The starting design is a 66-residue minibinder with no reliably predicted position on its target, PTS sugar transporter subunit IIA from Spirochaetales.

Target sequence: MTLLEAIDKSMIKVPLTAASGKEVVEELVSLYADREGLLPGRKDEIISLIMARESLGSTAMENGIAIPHAKIPGLSKPAVMIGVSRLPVPFGDSEHKGTKIFFLVLAPEENPTEHIQILASIAKLCSSSLFVRMLESAKSADDVYQLFFD

Starting binder: MSEEEEDRRKKEIFAFVVAILFEYEPDNPDRITDEDIELLERAEELYREGNFEEAMDILIEILERL

All structures and mutation effects here are computed, not measured. Each mutant alters the current lead, the best binder so far, and replaces it only if predicted to bind better.

## Mutant 1: Arg9 to Leu

Arg9, in the binder's first helix, has no dependable contacts to inspect. With Leu, predicted binding rises, making this the current lead. Leu9 rests against target loop residues Met61, Glu62 and Asn63, where a compact hydrophobic side chain probably suits the methionine.

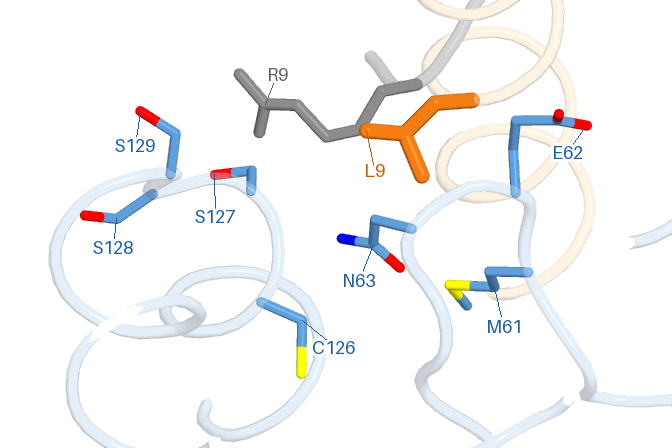
Arg9 to Leu, with the old side chain gray, the new one orange and target residues, including Met61, Glu62 and Asn63, blue. Here and below, any dashes link polar atoms that lie close in one sampled model; some don't hold up in repeat predictions, and the text doesn't count them.

## Mutant 2: Ile20 to Val

Ile20, also in the first helix, touches Ile116 and Leu119 on a target helix. Predicted affinity improves, and Val is kept. It retains both contacts, although binder Arg31 loses a hydrogen bond to target Thr113. The smaller side chain may fit more comfortably.

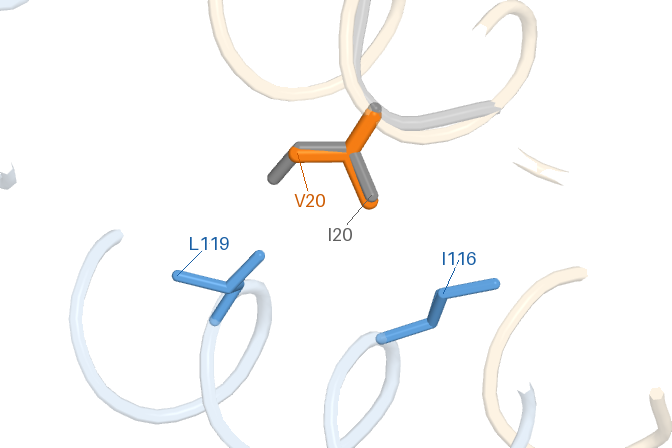
Ile20 to Val beside target Ile116 and Leu119.

## Mutant 3: Leu9 to Arg

Leu9, lying against target Met61, Glu62 and Asn63, reverts to Arg. The predicted effect is much weaker binding, so Leu stays. The binder can no longer be placed reliably, suggesting that this hydrophobic contact helps anchor it.

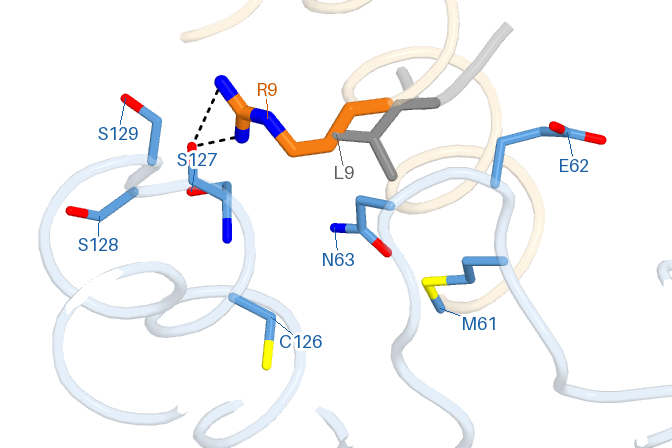
Leu9 to Arg near target Met61, Glu62 and Asn63.

## Mutant 4: Glu12 to Lys

First-helix Glu12 touches target Met61 and Glu62 and hydrogen-bonds to the target's His96 and Glu62 backbone, despite the two glutamates' like charges. With Lys, the modelled association deteriorates. Lys12 keeps Met61 and bonds to the target's Ser58 backbone, but binder positions 1, 5 and 12 all leave Glu62. These losses apparently outweigh any relief from repulsion.

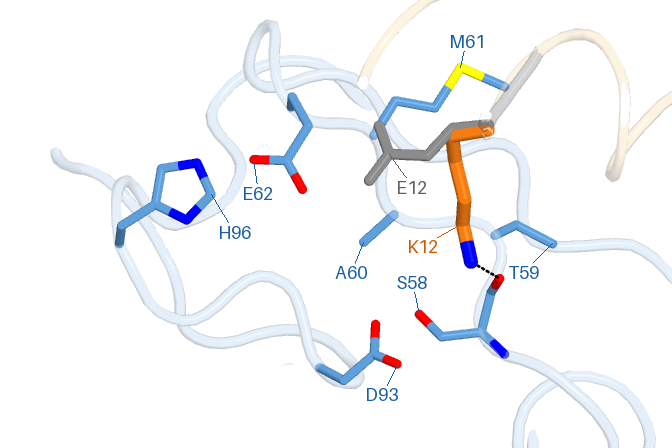
Glu12 to Lys near target Ser58, Met61, Glu62 and His96.

## Mutant 5: Glu23 to Lys and Arg65 to Lys

First-helix Glu23 forms a salt bridge with target Arg53 and hydrogen bonds to target His69 and, through its backbone, Lys71. Third-helix Arg65 only grazes target Gln117. For this pair, predicted binding is far lower, with no settled placement. Putting a positive charge opposite Arg53 is the likelier cause, though neither mutation is tested alone.

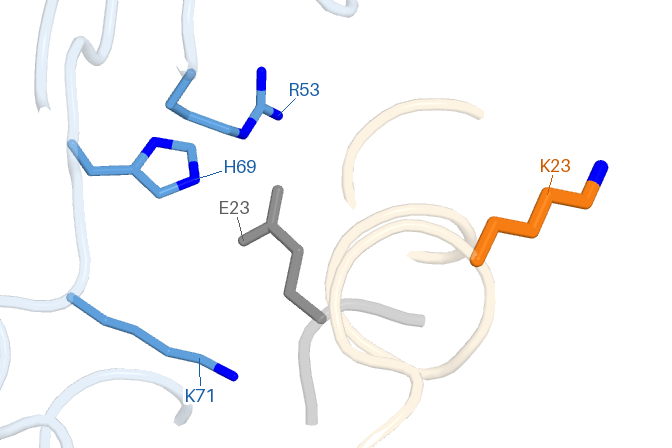
Glu23 to Lys, laid onto the earlier design's pose, near target Arg53, His69 and Lys71.

## Mutant 6: Phe16 to Gln

Phe16 reaches from the first helix into a pocket of target Thr59, Met61, Ile67, His69, Leu119 and Ala123. With Gln, the complex is expected to form less readily. Gln16 retains only Thr59, and the binder shifts, trading contacts elsewhere. A polar amide probably suits this largely hydrophobic pocket poorly.

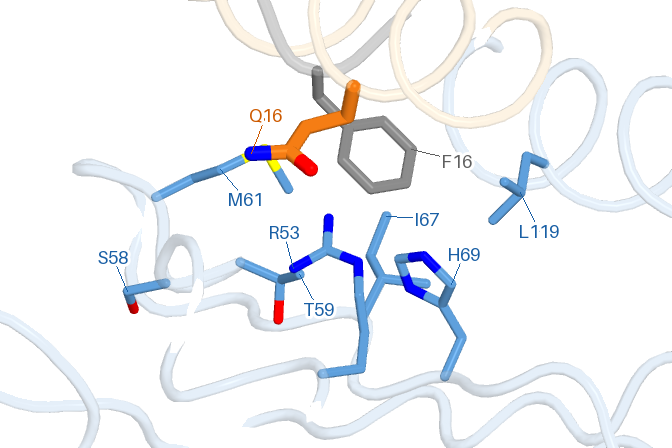
Phe16 to Gln among target Thr59, Met61, Ile67, His69 and Leu119.

## Mutant 7: Leu63 to Asn

Leu63, in the third helix, leans on target Ala120. With Asn, modelled binding drops. Asn63 touches target Ile116 instead, and binder Glu53 gains a salt bridge to target Lys124, while binder Glu64 loses its backbone hydrogen bond to target Gln117. This nonpolar patch seems to prefer leucine.

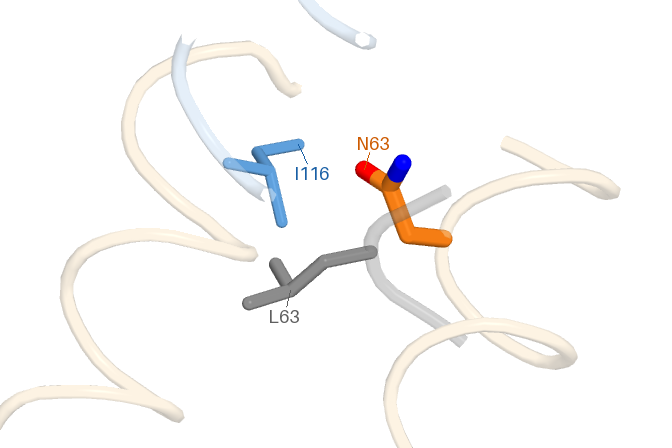
Leu63 to Asn beside target Ile116, with the old binder laid onto the new pose.

## Mutant 8: Phe16 to Trp

Phe16 occupies the pocket around target Met61, Ile67 and Leu119. With Trp, predicted affinity is severely compromised. No trustworthy binding arrangement emerges, perhaps because the double ring is too bulky.

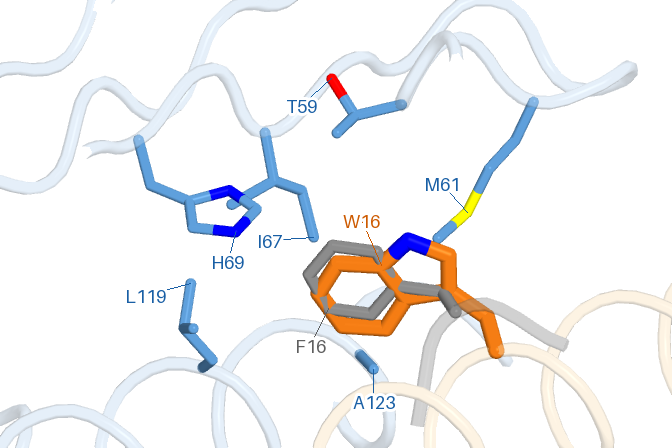
Phe16 to Trp among target Met61, Ile67, His69 and Leu119.

## Mutant 9: Leu63 to Tyr

Leu63, against target Ala120, now becomes aromatic. Binding is predicted to weaken. Tyr63 touches target Ile116 and Ala120, and its backbone hydrogen-bonds to target Gln117, so the contacts alone do not explain the decline.

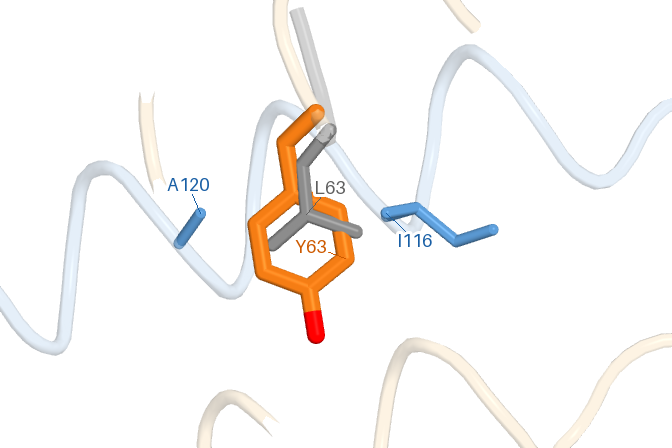
Leu63 to Tyr beside target Ile116 and Ala120.

## Mutant 10: Glu64 to Leu

Third-helix Glu64 engages target Gln117 through a backbone hydrogen bond. With Leu, the association seems to improve in the model, giving a new current lead. Leu64 settles against target Ala120, plausibly extending the hydrophobic contact made by binder Leu63.

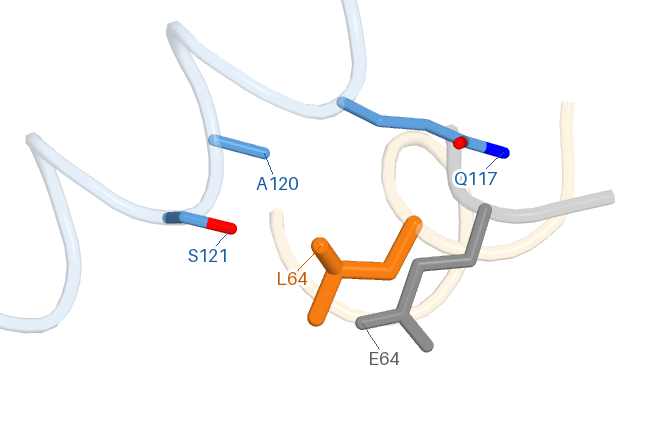
Glu64 to Leu near target Gln117, Ala120 and Ser121.

## Mutant 11: Tyr24 to Phe

Tyr24, in a binder loop, touches target Pro112 and Ile116. For Phe, which lacks the hydroxyl, computed binding is lower. Phe24 keeps both partners and adds target Lys71 and His115, leaving no evident reason for the loss.

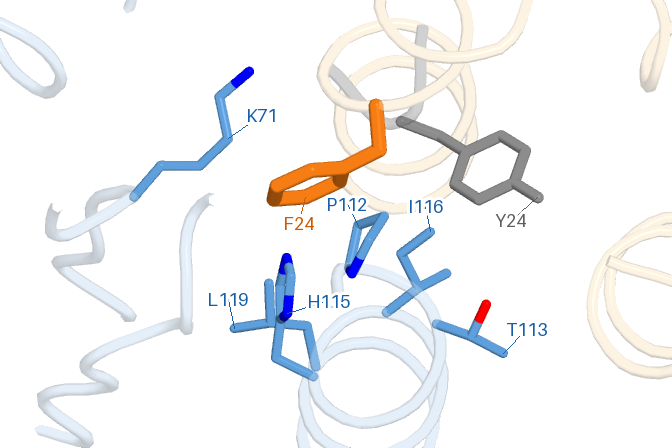
Tyr24 to Phe near target Lys71, Pro112, His115 and Ile116.

## Mutant 12: Leu9 to Phe and Phe16 to Ile

Leu9 now touches target Met61 and Asn63, while Phe16 fills its pocket. With both mutations, the complex is expected to form far less readily. Its geometry becomes uncertain. Ile may underfill the pocket, or Phe may crowd the target loop, but the effects cannot be separated.

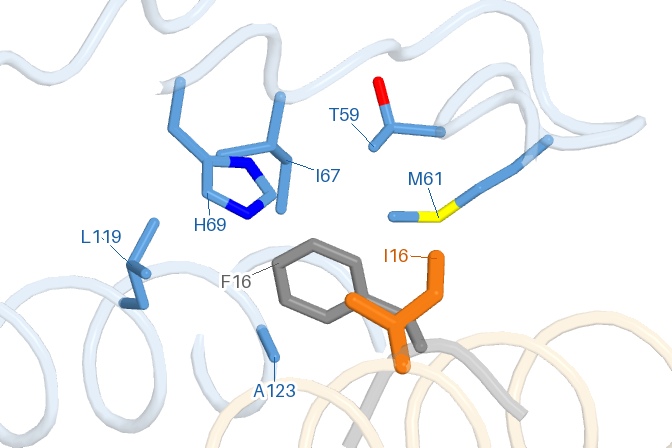
Phe16 to Ile among target Met61, Ile67, His69 and Leu119.

## Mutant 13: Leu9 to Arg

Leu9, against target Met61 and Asn63, reverts again, this time with binder Leu64 present. Predicted binding drops, though less steeply than before. Arg9 keeps only Asn63, and binder Met1 and Glu5 lose contacts with that loop, again suggesting that Met61 favors a hydrophobic partner.

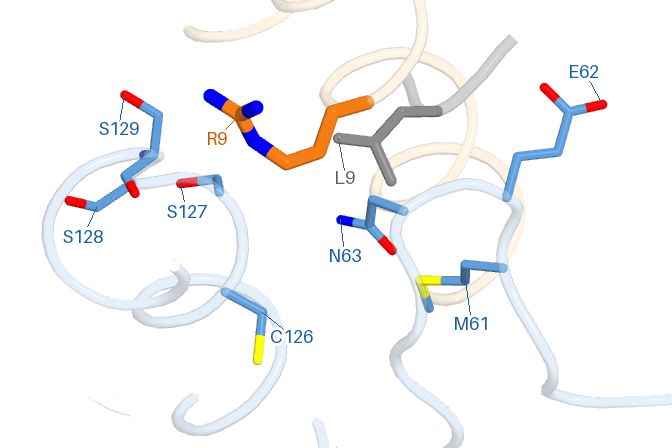
Leu9 to Arg beside target Met61, Glu62 and Asn63.

## Mutant 14: Phe16 to Tyr

Phe16, enclosed by target residues including Ile67, Leu119 and Ala123, gains a hydroxyl. Computed affinity is badly compromised. The binder has no dependable placement, so the pocket may lack either room or a hydrogen-bond partner for that group.

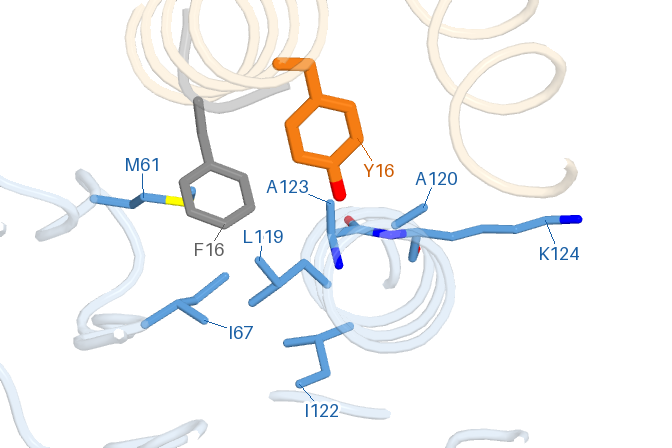
Phe16 to Tyr, laid onto the earlier design's pose, near target Met61, Ile67, Leu119 and Ala123.

## Mutant 15: Val20 to Phe and Glu23 to Asn

Val20 meets target Ile116 and Leu119, while Glu23 engages target Arg53, His69 and Lys71. Binding is predicted to get much weaker. No convincing complex appears. Crowding at position 20, loss of the salt bridge, or both could be responsible.

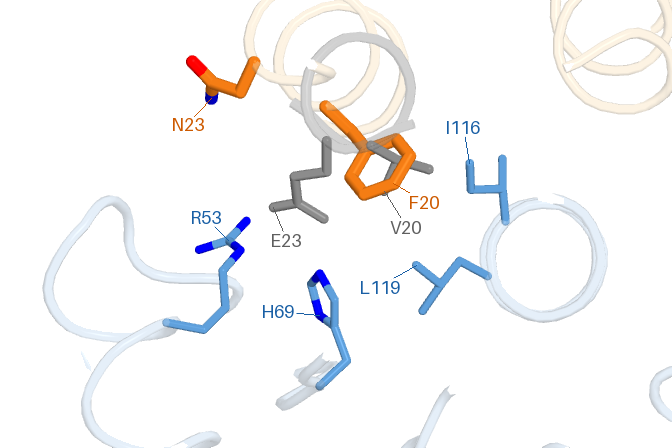
Val20 to Phe and Glu23 to Asn near target Arg53, His69, Ile116 and Leu119.

## Mutant 16: Ala15 to Asn

First-helix Ala15 makes no consistent contact with the target. With Asn, the modelled association improves, and the mutation carries forward. Asn15 has no regular partner either, but binder Glu61 gains a salt bridge to target Lys124 as binder Met1 leaves target Asn63. Any benefit appears indirect.

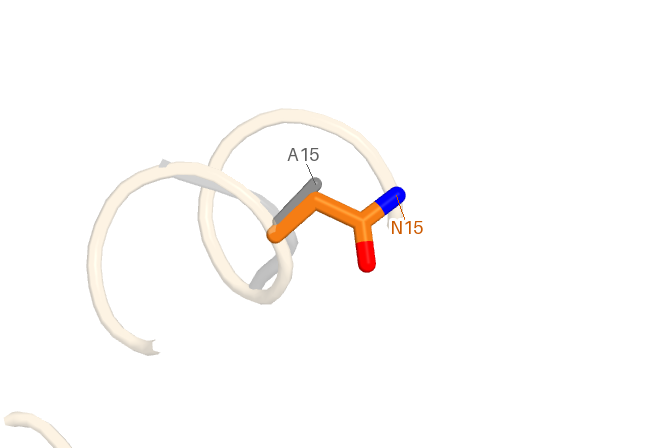
Ala15 to Asn, with no target residue close enough to draw.

## Mutant 17: Tyr24 to Phe

In this current lead, Tyr24 touches only target Ile116. For Phe, predicted binding is about steady, so Tyr stays. Phe24 again adds target Lys71, Pro112 and His115, while binder Asn28 and Leu66 reach target Thr113 and Ile116, respectively. More contacts need not mean a better design.

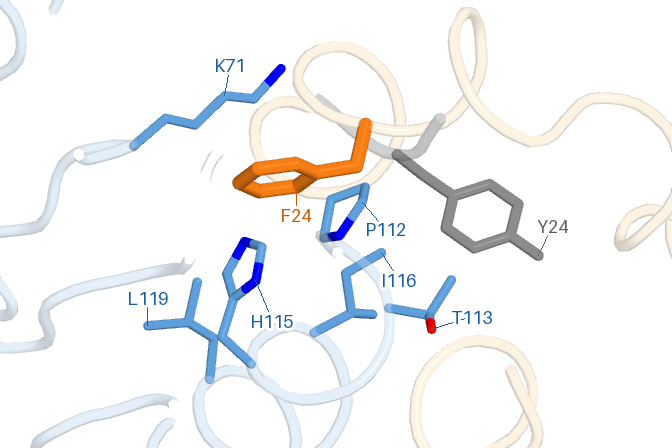
Tyr24 to Phe beside target Lys71, Pro112, His115 and Ile116.

## Mutant 18: Val20 to Ala and Ile58 to Leu

Val20 touches target Ile116 and Leu119, whereas third-helix Ile58 has no persistent target contact. With both mutations, the complex is predicted to form more readily, and both are kept. Ala20 merely brushes those partners, and Leu58 stays off the interface. However, binder Leu21 reaches target Ile116, and binder Tyr24 meets target Pro112 and hydrogen-bonds to target Thr113. Shrinking position 20 may let its neighbors approach, though neither mutation can be credited alone.

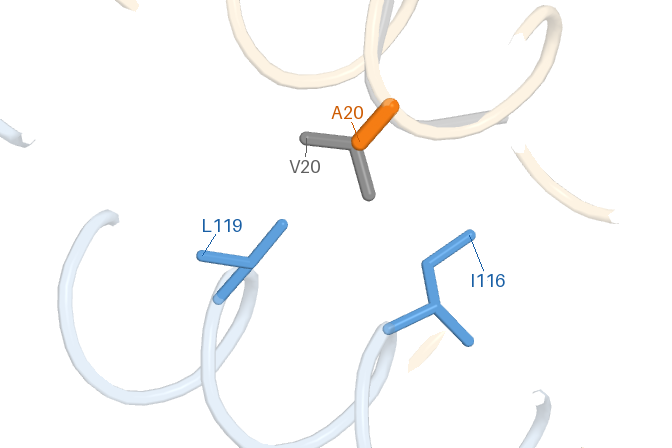
Val20 to Ala beside target Ile116 and Leu119.

## Mutant 19: Ile60 to Val

Third-helix Ile60 sits against target Ala123 and Lys124. With Val, modelled binding drops sharply. Val60 no longer holds a contact, the binder's Glu61 salt bridge disappears, and binder Met56 and Leu63 leave target Ser127 and Ala120, respectively. Isoleucine's extra carbon probably helps seat the whole helix.

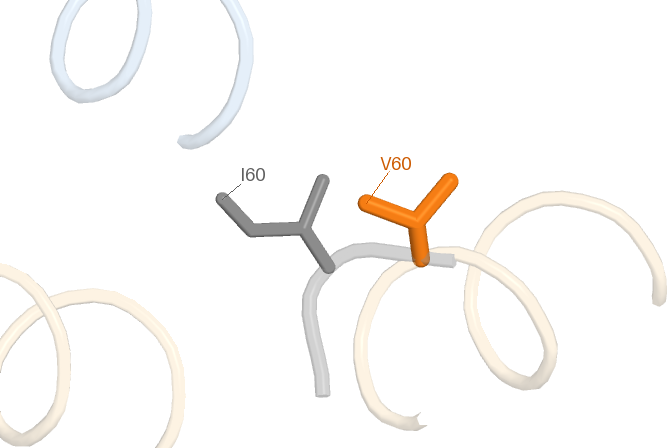
Ile60 to Val, with the old binder laid onto the new pose and no target residue close enough to draw.

## What the target wants

The best design is mutant 18, predicted to bind far better than the start and with a confidently modelled interface. It carries Arg9 to Leu, Ala15 to Asn, Ile20 to Ala (by way of Val), Ile58 to Leu and Glu64 to Leu.

Final binder: MSEEEEDRLKKEIFNFVVAALFEYEPDNPDRITDEDIELLERAEELYREGNFEEAMDLLIEILLRL

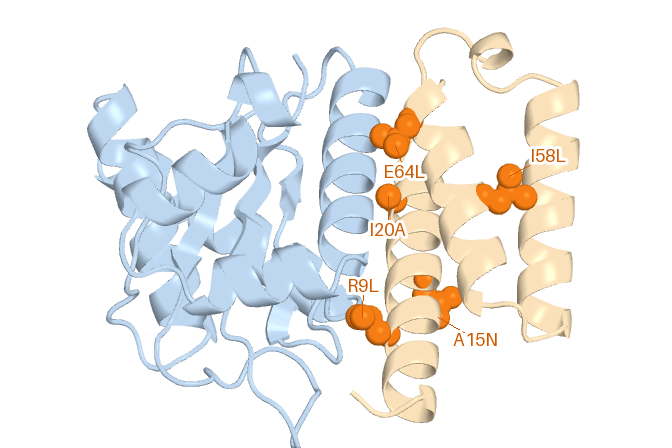
The final complex, with the target pale blue, the binder pale orange and side chains that differ from the start as orange spheres.

On the binder's first helix, the predictions favor Leu9 against target Met61, Phe16 in the hydrophobic pocket, and a small nonpolar residue at position 20 facing target Ile116 and Leu119. They also support keeping binder Glu12 for its hydrogen bonding and, on evidence from paired mutations only, Glu23 opposite target Arg53. On the third helix, they favor aliphatic Ile60, Leu63 and Leu64 along the target helix bearing Ala120 and Ala123.

The same predictions argue against positive charge at binder positions 9, 12 and probably 23, polar or larger replacements for Phe16, Asn or Tyr at 63, and shortening Ile60. Phe at 24 offers no gain. Overall, they favor closely sized hydrophobic side chains flanked by well-placed polar contacts.